# Substitutions in a nanobody against a pyridoxamine 5'-phosphate oxidase domain protein

The target was the pyridoxamine 5'-phosphate oxidase N-terminal domain-containing protein from Actinokineospora.

Target sequence, possibly a single domain: MPPWTPVSTDQHPTDLLRLGFAEPPPATPPEERPREAPAPRQPVLDRLTTPMVELITRMDRVFLATAAADGECDFALCAGPPGFVHVLDDRRLACALVDPVPGLANLAANPRISVVLVDGRRGLHVNGHAGVVDDAWLRAAHPCLPPRFAGSRWVVVLVDEAYLHSGAFTG

Starting nanobody, numbered sequentially along its chain: QLQLVESGGGLVQAGGSLRLSCTASGSQDIMGWFRQGPGKEREFVASIDKEGKNTYYVDSVKGRFTISRDNAKNTLYLQMNSLKSEDTAVYYCAAIDLDEPDFQEHWGKGTRVTVSS

Computed backbone of the complex, before any changes:
């Protein structure tokens, strides 16, 4: 069982260690590194780092989770050309709504959101608060937004937590 | 309760100028001007960030309109030069705070601008 954490944190989903998922099985030569030891945990930060920003700017899809006021969850794939997820600063990102995305109406009553981006063997988890904002407001504060999304609507995410998944996707 | 109060509208000849003001009851993050012409939907005109450093304009007003703000007075301005008949509209002051998770927009009641040919 991962310890008590919701994911690969204290409790671990990594908790995967208790759930019977493989601890990363020993598949590598043992002598260089103690691969038997648990992989180093990725820190949970309250802001986006340069590697996180680099991952975000390459993405053509993100996964969004929202919940209604009564807790009913919704999970959606949001897709677009690279650059459709734009980092506004180290605490904010915005996703252009190229196509309709289910569950965004939830944000009016419950602004909590979880965002997951996966780039091959790496992933980024972002938990925060979000709302849907017209381009005109966002572009005033952030004139570098890509012109191809002018006139769109954006899901703006205020970052509460961000952390990378690494190693786990390689294993 | 946040209040936004516009003033400065009126009747003006084409080619003329007007300056609109909007006084807010408290400090605001992003502010902007929108307008609604006869029989049209409300459209964006200009916006300005909290510090007054970055601005954004709809193409039809670029070079003619200038948005500015005086944060000491909680006041937003729109200087409108070279006015055209298509600028005739009710102009609305608006604000949003992108640091607040509800992203609520606040709107004034509007001030009428009529540009006669």
């Amino acid at each position: 069982m991962p310890p008590w954490t919701p994911v690969s944190t204290d409790q671990h989903p990594t908790d995967l260690l208790r759930l019977g998922f493989a601890e990363p099985p020993p598949a590598t030569p043992p002598e260089e590194r103690p691969r038997e030891a648990p992989a180093p945990r990725q820190p949970v930060l309250d802001r986006l780092t340069t590697p996180m920003v680099e991952l975000i700017t390459r993405m053509d899809r993100v996964f969004l989770a929202t919940a209604a006021a009564d807790g009913e969850c919704d999970f959606a794939l949001c897709a677009g050309p690279p650059g459709f997820v734009h980092v506004l600063d180290d605490r904010r990102l915005a996703c252009a709504l190229v196509d309709p995305v289910p569950g965004l109406a939830n944000l009016a009553a419950n602004p909590r959101i979880s965002v997951v981006l996966v780039d091959g063997r790496r992933g980024l988890h972002v938990n925060g608060h979000a709302g849907v904002v017209d381009d005109a407001w966002l572009r005033a504060a952030h004139p570098c937004l890509p012109p191809r999304f002018a006139g769109s609507r954006w899901v703006v995410v205020l970052v509460d937590e961000a952390y990378l998944h690494s190693g786990a996707f390689t294993g | 309760q946040l209040q936004l109060v516009e003033s400065g509208g009126g009747l003006v000849q084409a080619g003329g100028s007007l300056r609109l003001s909007c006084t807010a009851s408290g400090s605001q993050d992003i502010m902007g001007w929108f307008r609604q012409g006869p029989g049209k939907e409300r459209e964006f005109v200009a916006s300005i960030d909290k510090e007054g450093k970055n601005t954004y304009y709809v193409d039809s007003v670029k070079g003619r309109f200038t948005i500015s703000r005086d944060n000491a007075k909680n006041t937003l301005y729109l200087q409108m030069n070279s006015l055209k008949s298509e600028d005739t509209a009710v102009y609305y002051c608006a604000a949003i705070d992108l640091d607040e998770p509800d992203f609520q927009e606040h709107w004034g009641k509007g001030t009428r601008v009529t540009v006669s040919s």

Every judgment of binding rested on a prediction, with structures and outcomes alike computed rather than measured.

## Leu98Phe + Phe103Ile

Leu98Phe + Phe103Ile greatly underperformed the starting design in silico. In the binder's third complementarity-determining region (CDR3), Leu98 had touched target Val133, while Phe103 had covered target Ala130, Gly131, Val133, Val156 and Leu158. Losing a broad ring from these strands may have been costly, but the mutant could not be placed reliably, and neither substitution was isolated.

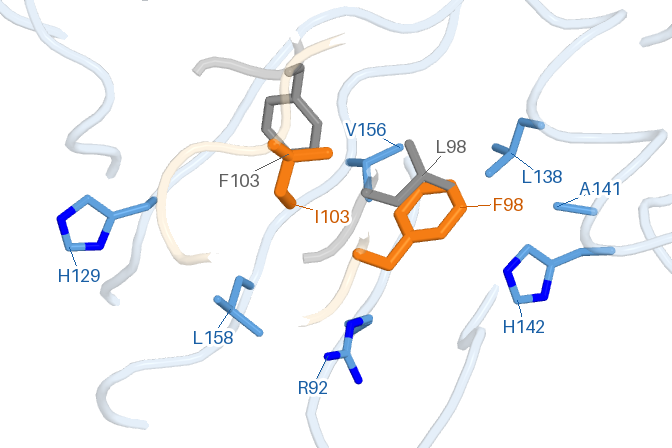
Leu98Phe + Phe103Ile near target Leu138, Val156 and Leu158, with old side chains gray, new ones orange and target residues blue. Throughout, dashed lines are the polar contacts of just the one model drawn; the text goes by what most predictions agree on, which may be fewer bonds.

## Asp49Tyr + Ile96Leu

The predicted effect of Asp49Tyr + Ile96Leu was strongly negative. Binder Asp49, in CDR2, had rested against Ala141 of a target helix, and binder Ile96 against Trp137 of the same helix. Added bulk or altered branching may have spoiled the fit.

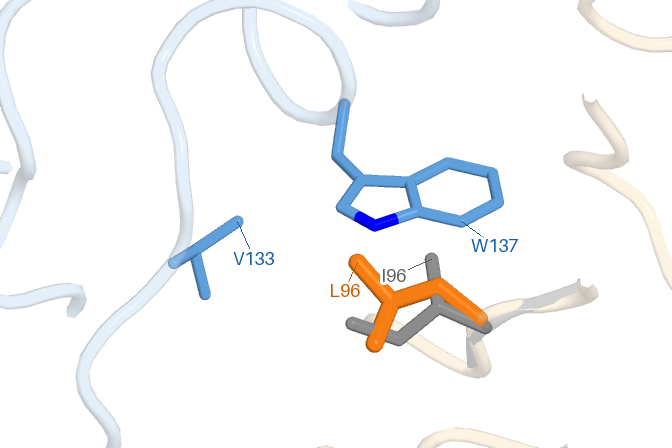
Ile96Leu beside target Val133 and Trp137.

## Ile30Val + Ile48Asp

Ile30Val + Ile48Asp was expected to reduce affinity sharply. Binder Ile30, in CDR1, had contacted target Trp137 and Ala141, whereas Ile48 only grazed target Ala140. The latter isoleucine usually faces a nanobody's core, so a charge there might have disturbed the fold.

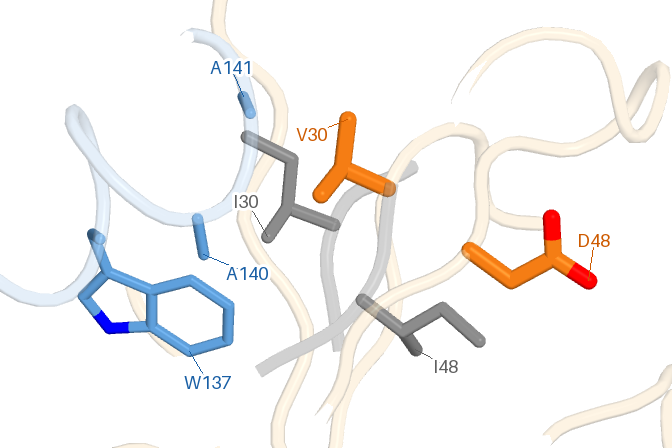
Ile30Val + Ile48Asp with target Trp137, Ala140 and Ala141.

## Ile96Leu + Pro101Arg + Phe103Val

The mutant Ile96Leu + Pro101Arg + Phe103Val underperformed the start by a wide margin in silico. It altered three CDR3 contacts: Ile96 with target Trp137, Pro101 with target Pro111 and His129, and Phe103 with the target's strands. No dependable complex emerged to show which change mattered.

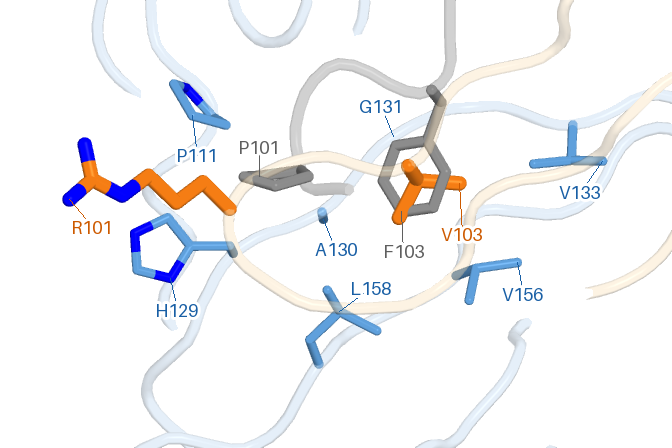
Pro101Arg + Phe103Val near target Pro111, His129 and Val156.

## Tyr56Val

Tyr56Val outperformed the starting design in silico and became the best design so far. The binder's tyrosine, at the far end of CDR2, had lain against target Ala136, Arg139 and Ala140, and valine kept only the last two. The contacts did not explain the gain, although a compact, β-branched residue may have suited this binder strand.

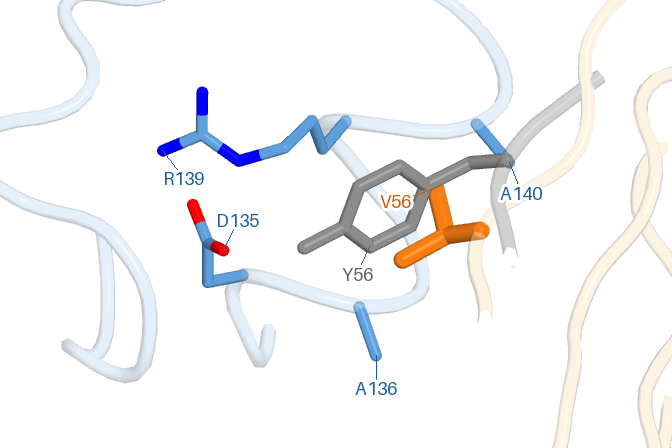
Tyr56Val facing target Ala136, Arg139 and Ala140.

## Val56Gln + Phe103Leu

For Val56Gln + Phe103Leu, the predicted effect relative to the best design so far was large and negative. A flexible polar residue replaced the valine beside target Arg139 and Ala140, and the ring covering the target's strands was removed. Either change could have weakened nonpolar packing.

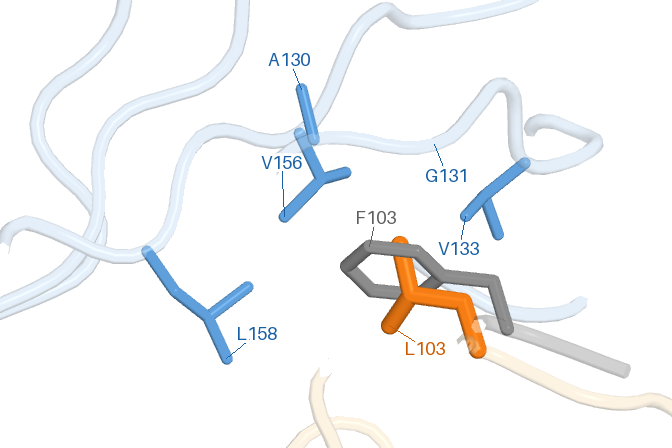
Phe103Leu over target Gly131, Val133 and Val156.

## Leu98Phe + Asp99Leu

Leu98Phe + Asp99Leu was expected to reduce affinity greatly. In the best design so far, binder Leu98 touched target Val133 and Leu138, and binder Asp99 formed a salt bridge with target Arg92. Leucine could not supply that charge pairing, a plausible cause of the loss.

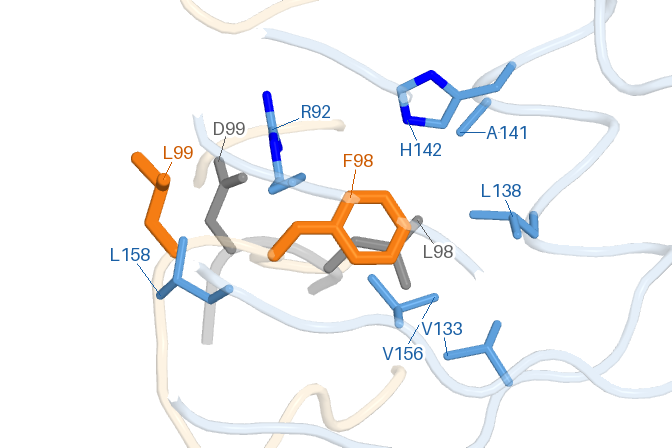
Leu98Phe + Asp99Leu near target Arg92, Val133 and Leu138.

## Phe103Ile

On its own, Phe103Ile underperformed the best design so far in silico. Isoleucine still reached target Gly131 and Val156 but lost Ala130, Val133 and Leu158. Elsewhere, binder Ile96 gained contact with target Val133, while binder Glu105 lost its hydrogen bond to target Trp137. The small alanine and glycine probably left a shallow target surface that a flat ring covered better than a branched chain.

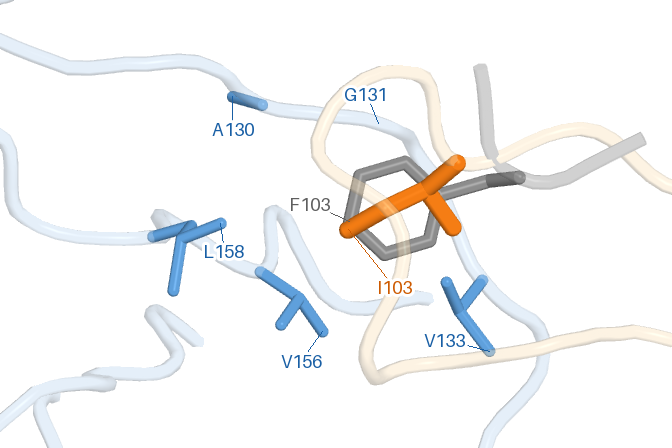
Phe103Ile with target Ala130, Gly131, Val133, Val156 and Leu158.

## Ile96Leu + Leu98Phe + Asp99Pro

Ile96Leu + Leu98Phe + Asp99Pro had a strongly negative predicted effect. The two replaced hydrophobic residues had met target Trp137, Val133 and Leu138. Proline removed the charge that paired with target Arg92 and may also have distorted CDR3, though the modelled complex was too uncertain to tell.

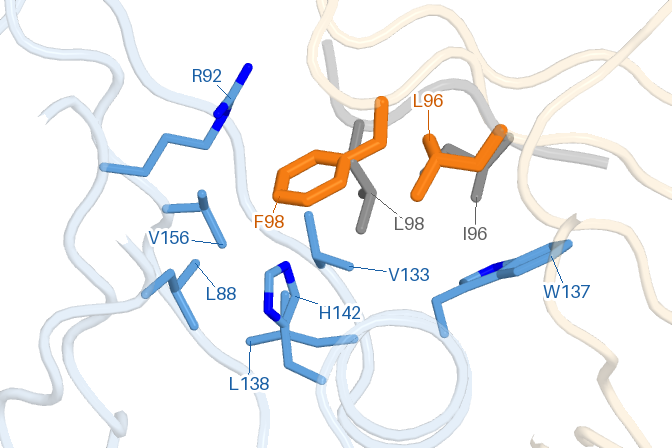
Ile96Leu + Leu98Phe beside target Val133, Trp137 and Leu138.

## Ser47Thr + Leu98Phe + Pro101Arg

Ser47Thr + Leu98Phe + Pro101Arg was expected to enhance affinity, and all three joined Tyr56Val in the best design so far. Binder Thr47, at the start of CDR2, kept serine's hydrogen bond to the backbone of target Ala136 and added packing against Ala136 and Trp137. Binder Phe98 retained target Val133 and Leu138 while also reaching Trp137 and Ala141. Where proline had simply touched target His129, Arg101 also hydrogen-bonded to it, lay against target Leu158 and formed a salt bridge with target Asp160.

Each substitution added contacts, so none could take sole credit. The earlier losses involving Phe98 or Arg101 probably reflected the substitutions that accompanied them.

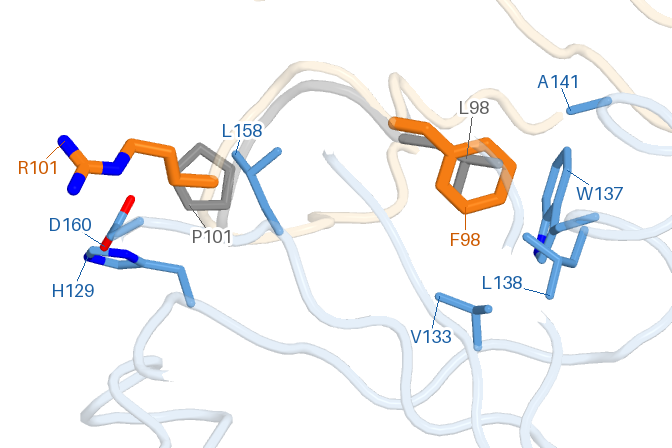
Leu98Phe + Pro101Arg among target His129, Trp137, Leu138 and Asp160.

## Met31Phe + Thr47Ile + Ile96Phe

In silico, Met31Phe + Thr47Ile + Ile96Phe severely underperformed the best design so far. Binder Thr47 and Ile96 had pressed against target Trp137, which binder Met31 only brushed. Enlarging all three may have crowded the tryptophan or the nanobody's own core.

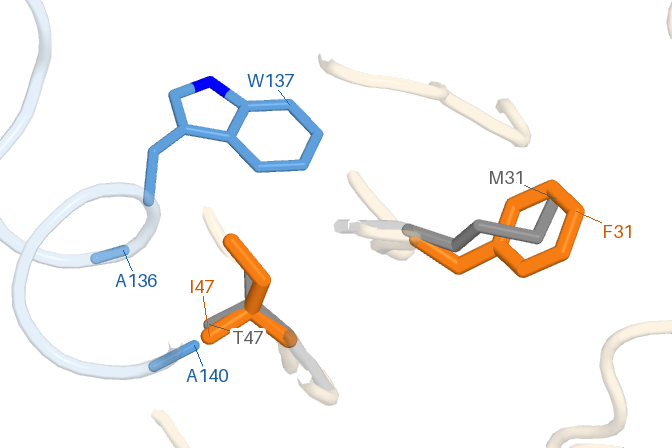
Met31Phe + Thr47Ile, superimposed on the earlier design's pose, near target Ala136 and Trp137.

## Thr47Val + Ala94Phe

Thr47Val + Ala94Phe was expected to reduce affinity substantially. Valine lacked the hydroxyl available to binder Thr47 for hydrogen bonding with the backbone of target Ala136. Binder Ala94, at the base of CDR3, had sat directly against target Trp137, probably leaving little room for a ring.

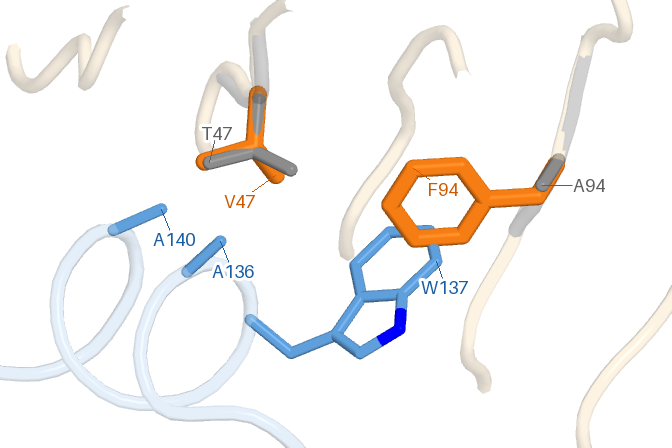
Thr47Val + Ala94Phe, overlaid on the earlier design's pose, with target Ala136 and Trp137.

## Val56Trp + Ala95Ile

The predicted effect of Val56Trp + Ala95Ile was markedly negative. Binder Val56 had fitted against target Arg139 and Ala140, while binder Ala95 scarcely reached target Trp137. Both side chains grew, suggesting crowding at the interface or within the nanobody.

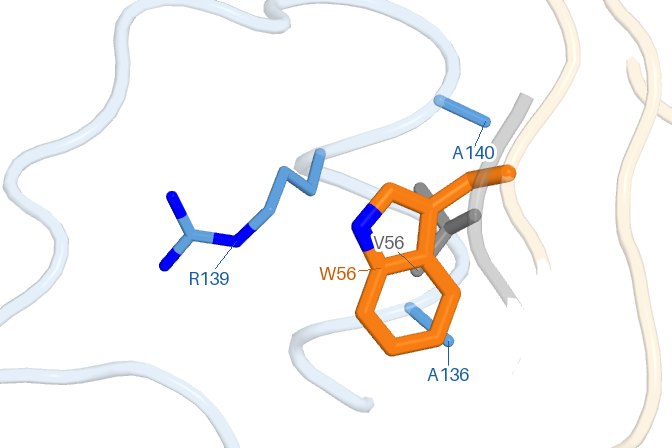
Val56Trp beside target Ala136, Arg139 and Ala140.

## Asp49Tyr + Asn54Gly + Ala94Glu

Asp49Tyr + Asn54Gly + Ala94Glu underperformed heavily in silico. Binder Asp49 had only skimmed target Ala140, but Asn54 had met target Pro143 and Ala94 target Trp137. Glycine removed a contacting side chain, and glutamate may have buried a charge against the tryptophan.

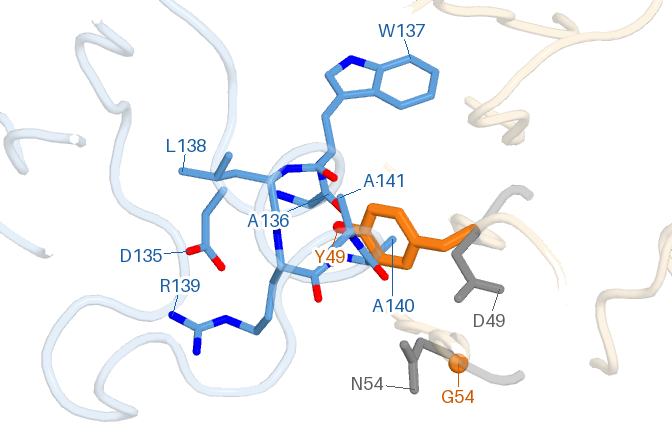
Asp49Tyr + Asn54Gly, placed on the earlier design's pose, near target Ala140 and Ala141.

## Ile48Trp

The single substitution Ile48Trp was expected to reduce affinity drastically. Binder Ile48 had made only marginal contact with target Ala140, too little to explain the result. As with aspartate at this position, disruption of the nanobody's core beneath CDR2 was a reasonable inference.

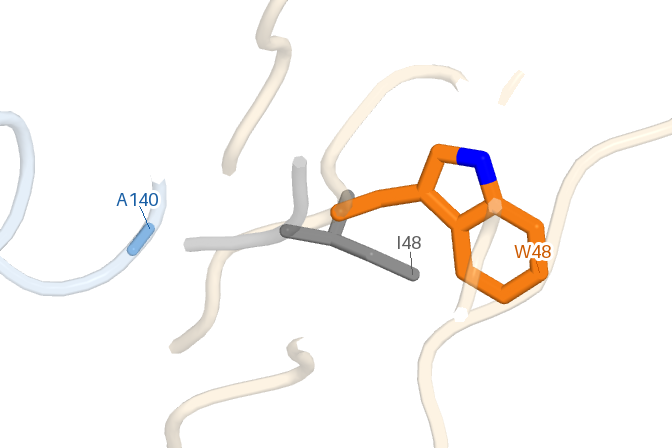
Ile48Trp near target Ala140.

## Thr47Asp + Arg101Met

Thr47Asp + Arg101Met had a large negative predicted effect. Methionine could not reproduce the salt bridge from binder Arg101 to target Asp160, and was unlikely to hydrogen-bond to target His129. Aspartate meanwhile put a charge where threonine had nestled against target Ala136 and Trp137. Either could have been responsible.

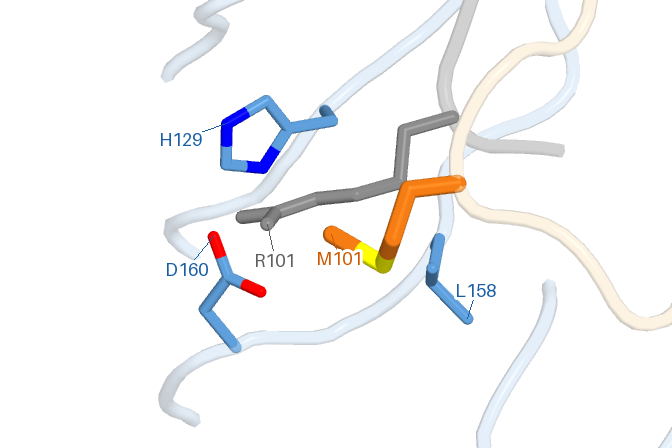
Arg101Met with target His129, Leu158 and Asp160.

## Ile30Val + Asp49Asn

Ile30Val + Asp49Asn outperformed the best design so far in silico, and both substitutions were kept. Binder Val30 preserved isoleucine's contacts with target Trp137 and Ala141. Binder Asn49 lightly touched target Ala140, as aspartate had, and now Ala141 too. These small differences did not account for the gain, though removing a charge near nonpolar residues may have helped. The result also pointed to Ile48Asp as the likelier cause of the earlier loss with Val30.

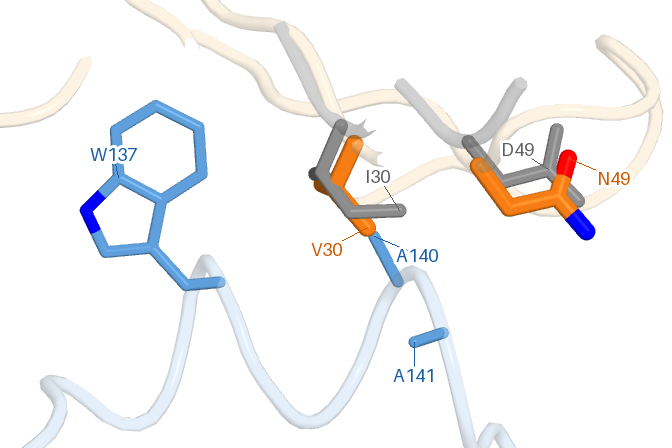
Ile30Val + Asp49Asn beside target Trp137, Ala140 and Ala141.

## Ile30Val + Ser47Thr + Asp49Asn + Tyr56Val + Leu98Phe + Pro101Arg

The best design overall carried these six substitutions. It far outperformed the start in silico, and its interface was predicted with confidence.

Final sequence: QLQLVESGGGLVQAGGSLRLSCTASGSQDVMGWFRQGPGKEREFVATINKEGKNTVYVDSVKGRFTISRDNAKNTLYLQMNSLKSEDTAVYYCAAIDFDERDFQEHWGKGTRVTVSS

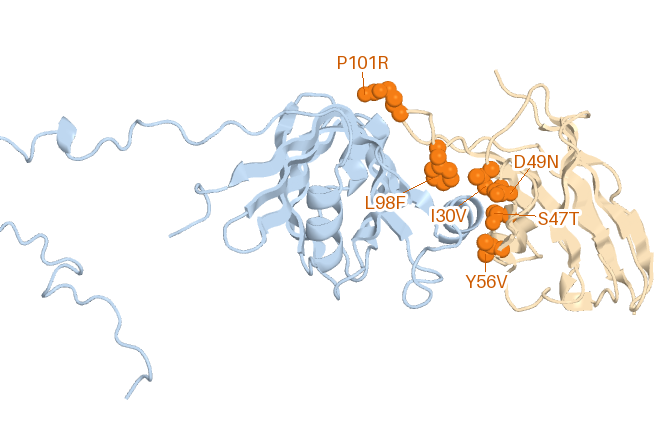
The whole final complex, with the target pale blue, the binder pale orange and side chains that differ from the start as orange spheres.

The predictions favored a binder that enclosed target Trp137 in closely fitting, largely nonpolar side chains: Val30, Phe34, Thr47, Ala94, Ile96 and Phe98, with a hydrogen bond from Glu105. Along the same target helix, they favored a small hydroxyl-bearing residue at binder position 47 and a compact hydrophobic one at 56. On the target's strands, they favored an aromatic ring at binder position 103 and complementary charges, with Asp99 facing target Arg92 and Arg101 facing target Asp160.

The clearest changes to avoid, each tested alone, were exchanging the binder's Phe103 for isoleucine and its Ile48 for tryptophan. Combined substitutions argued more tentatively against bulk or charge at binder position 94, tyrosine at 49, replacing Ile96, and giving up either salt bridge or the hydroxyl at 47.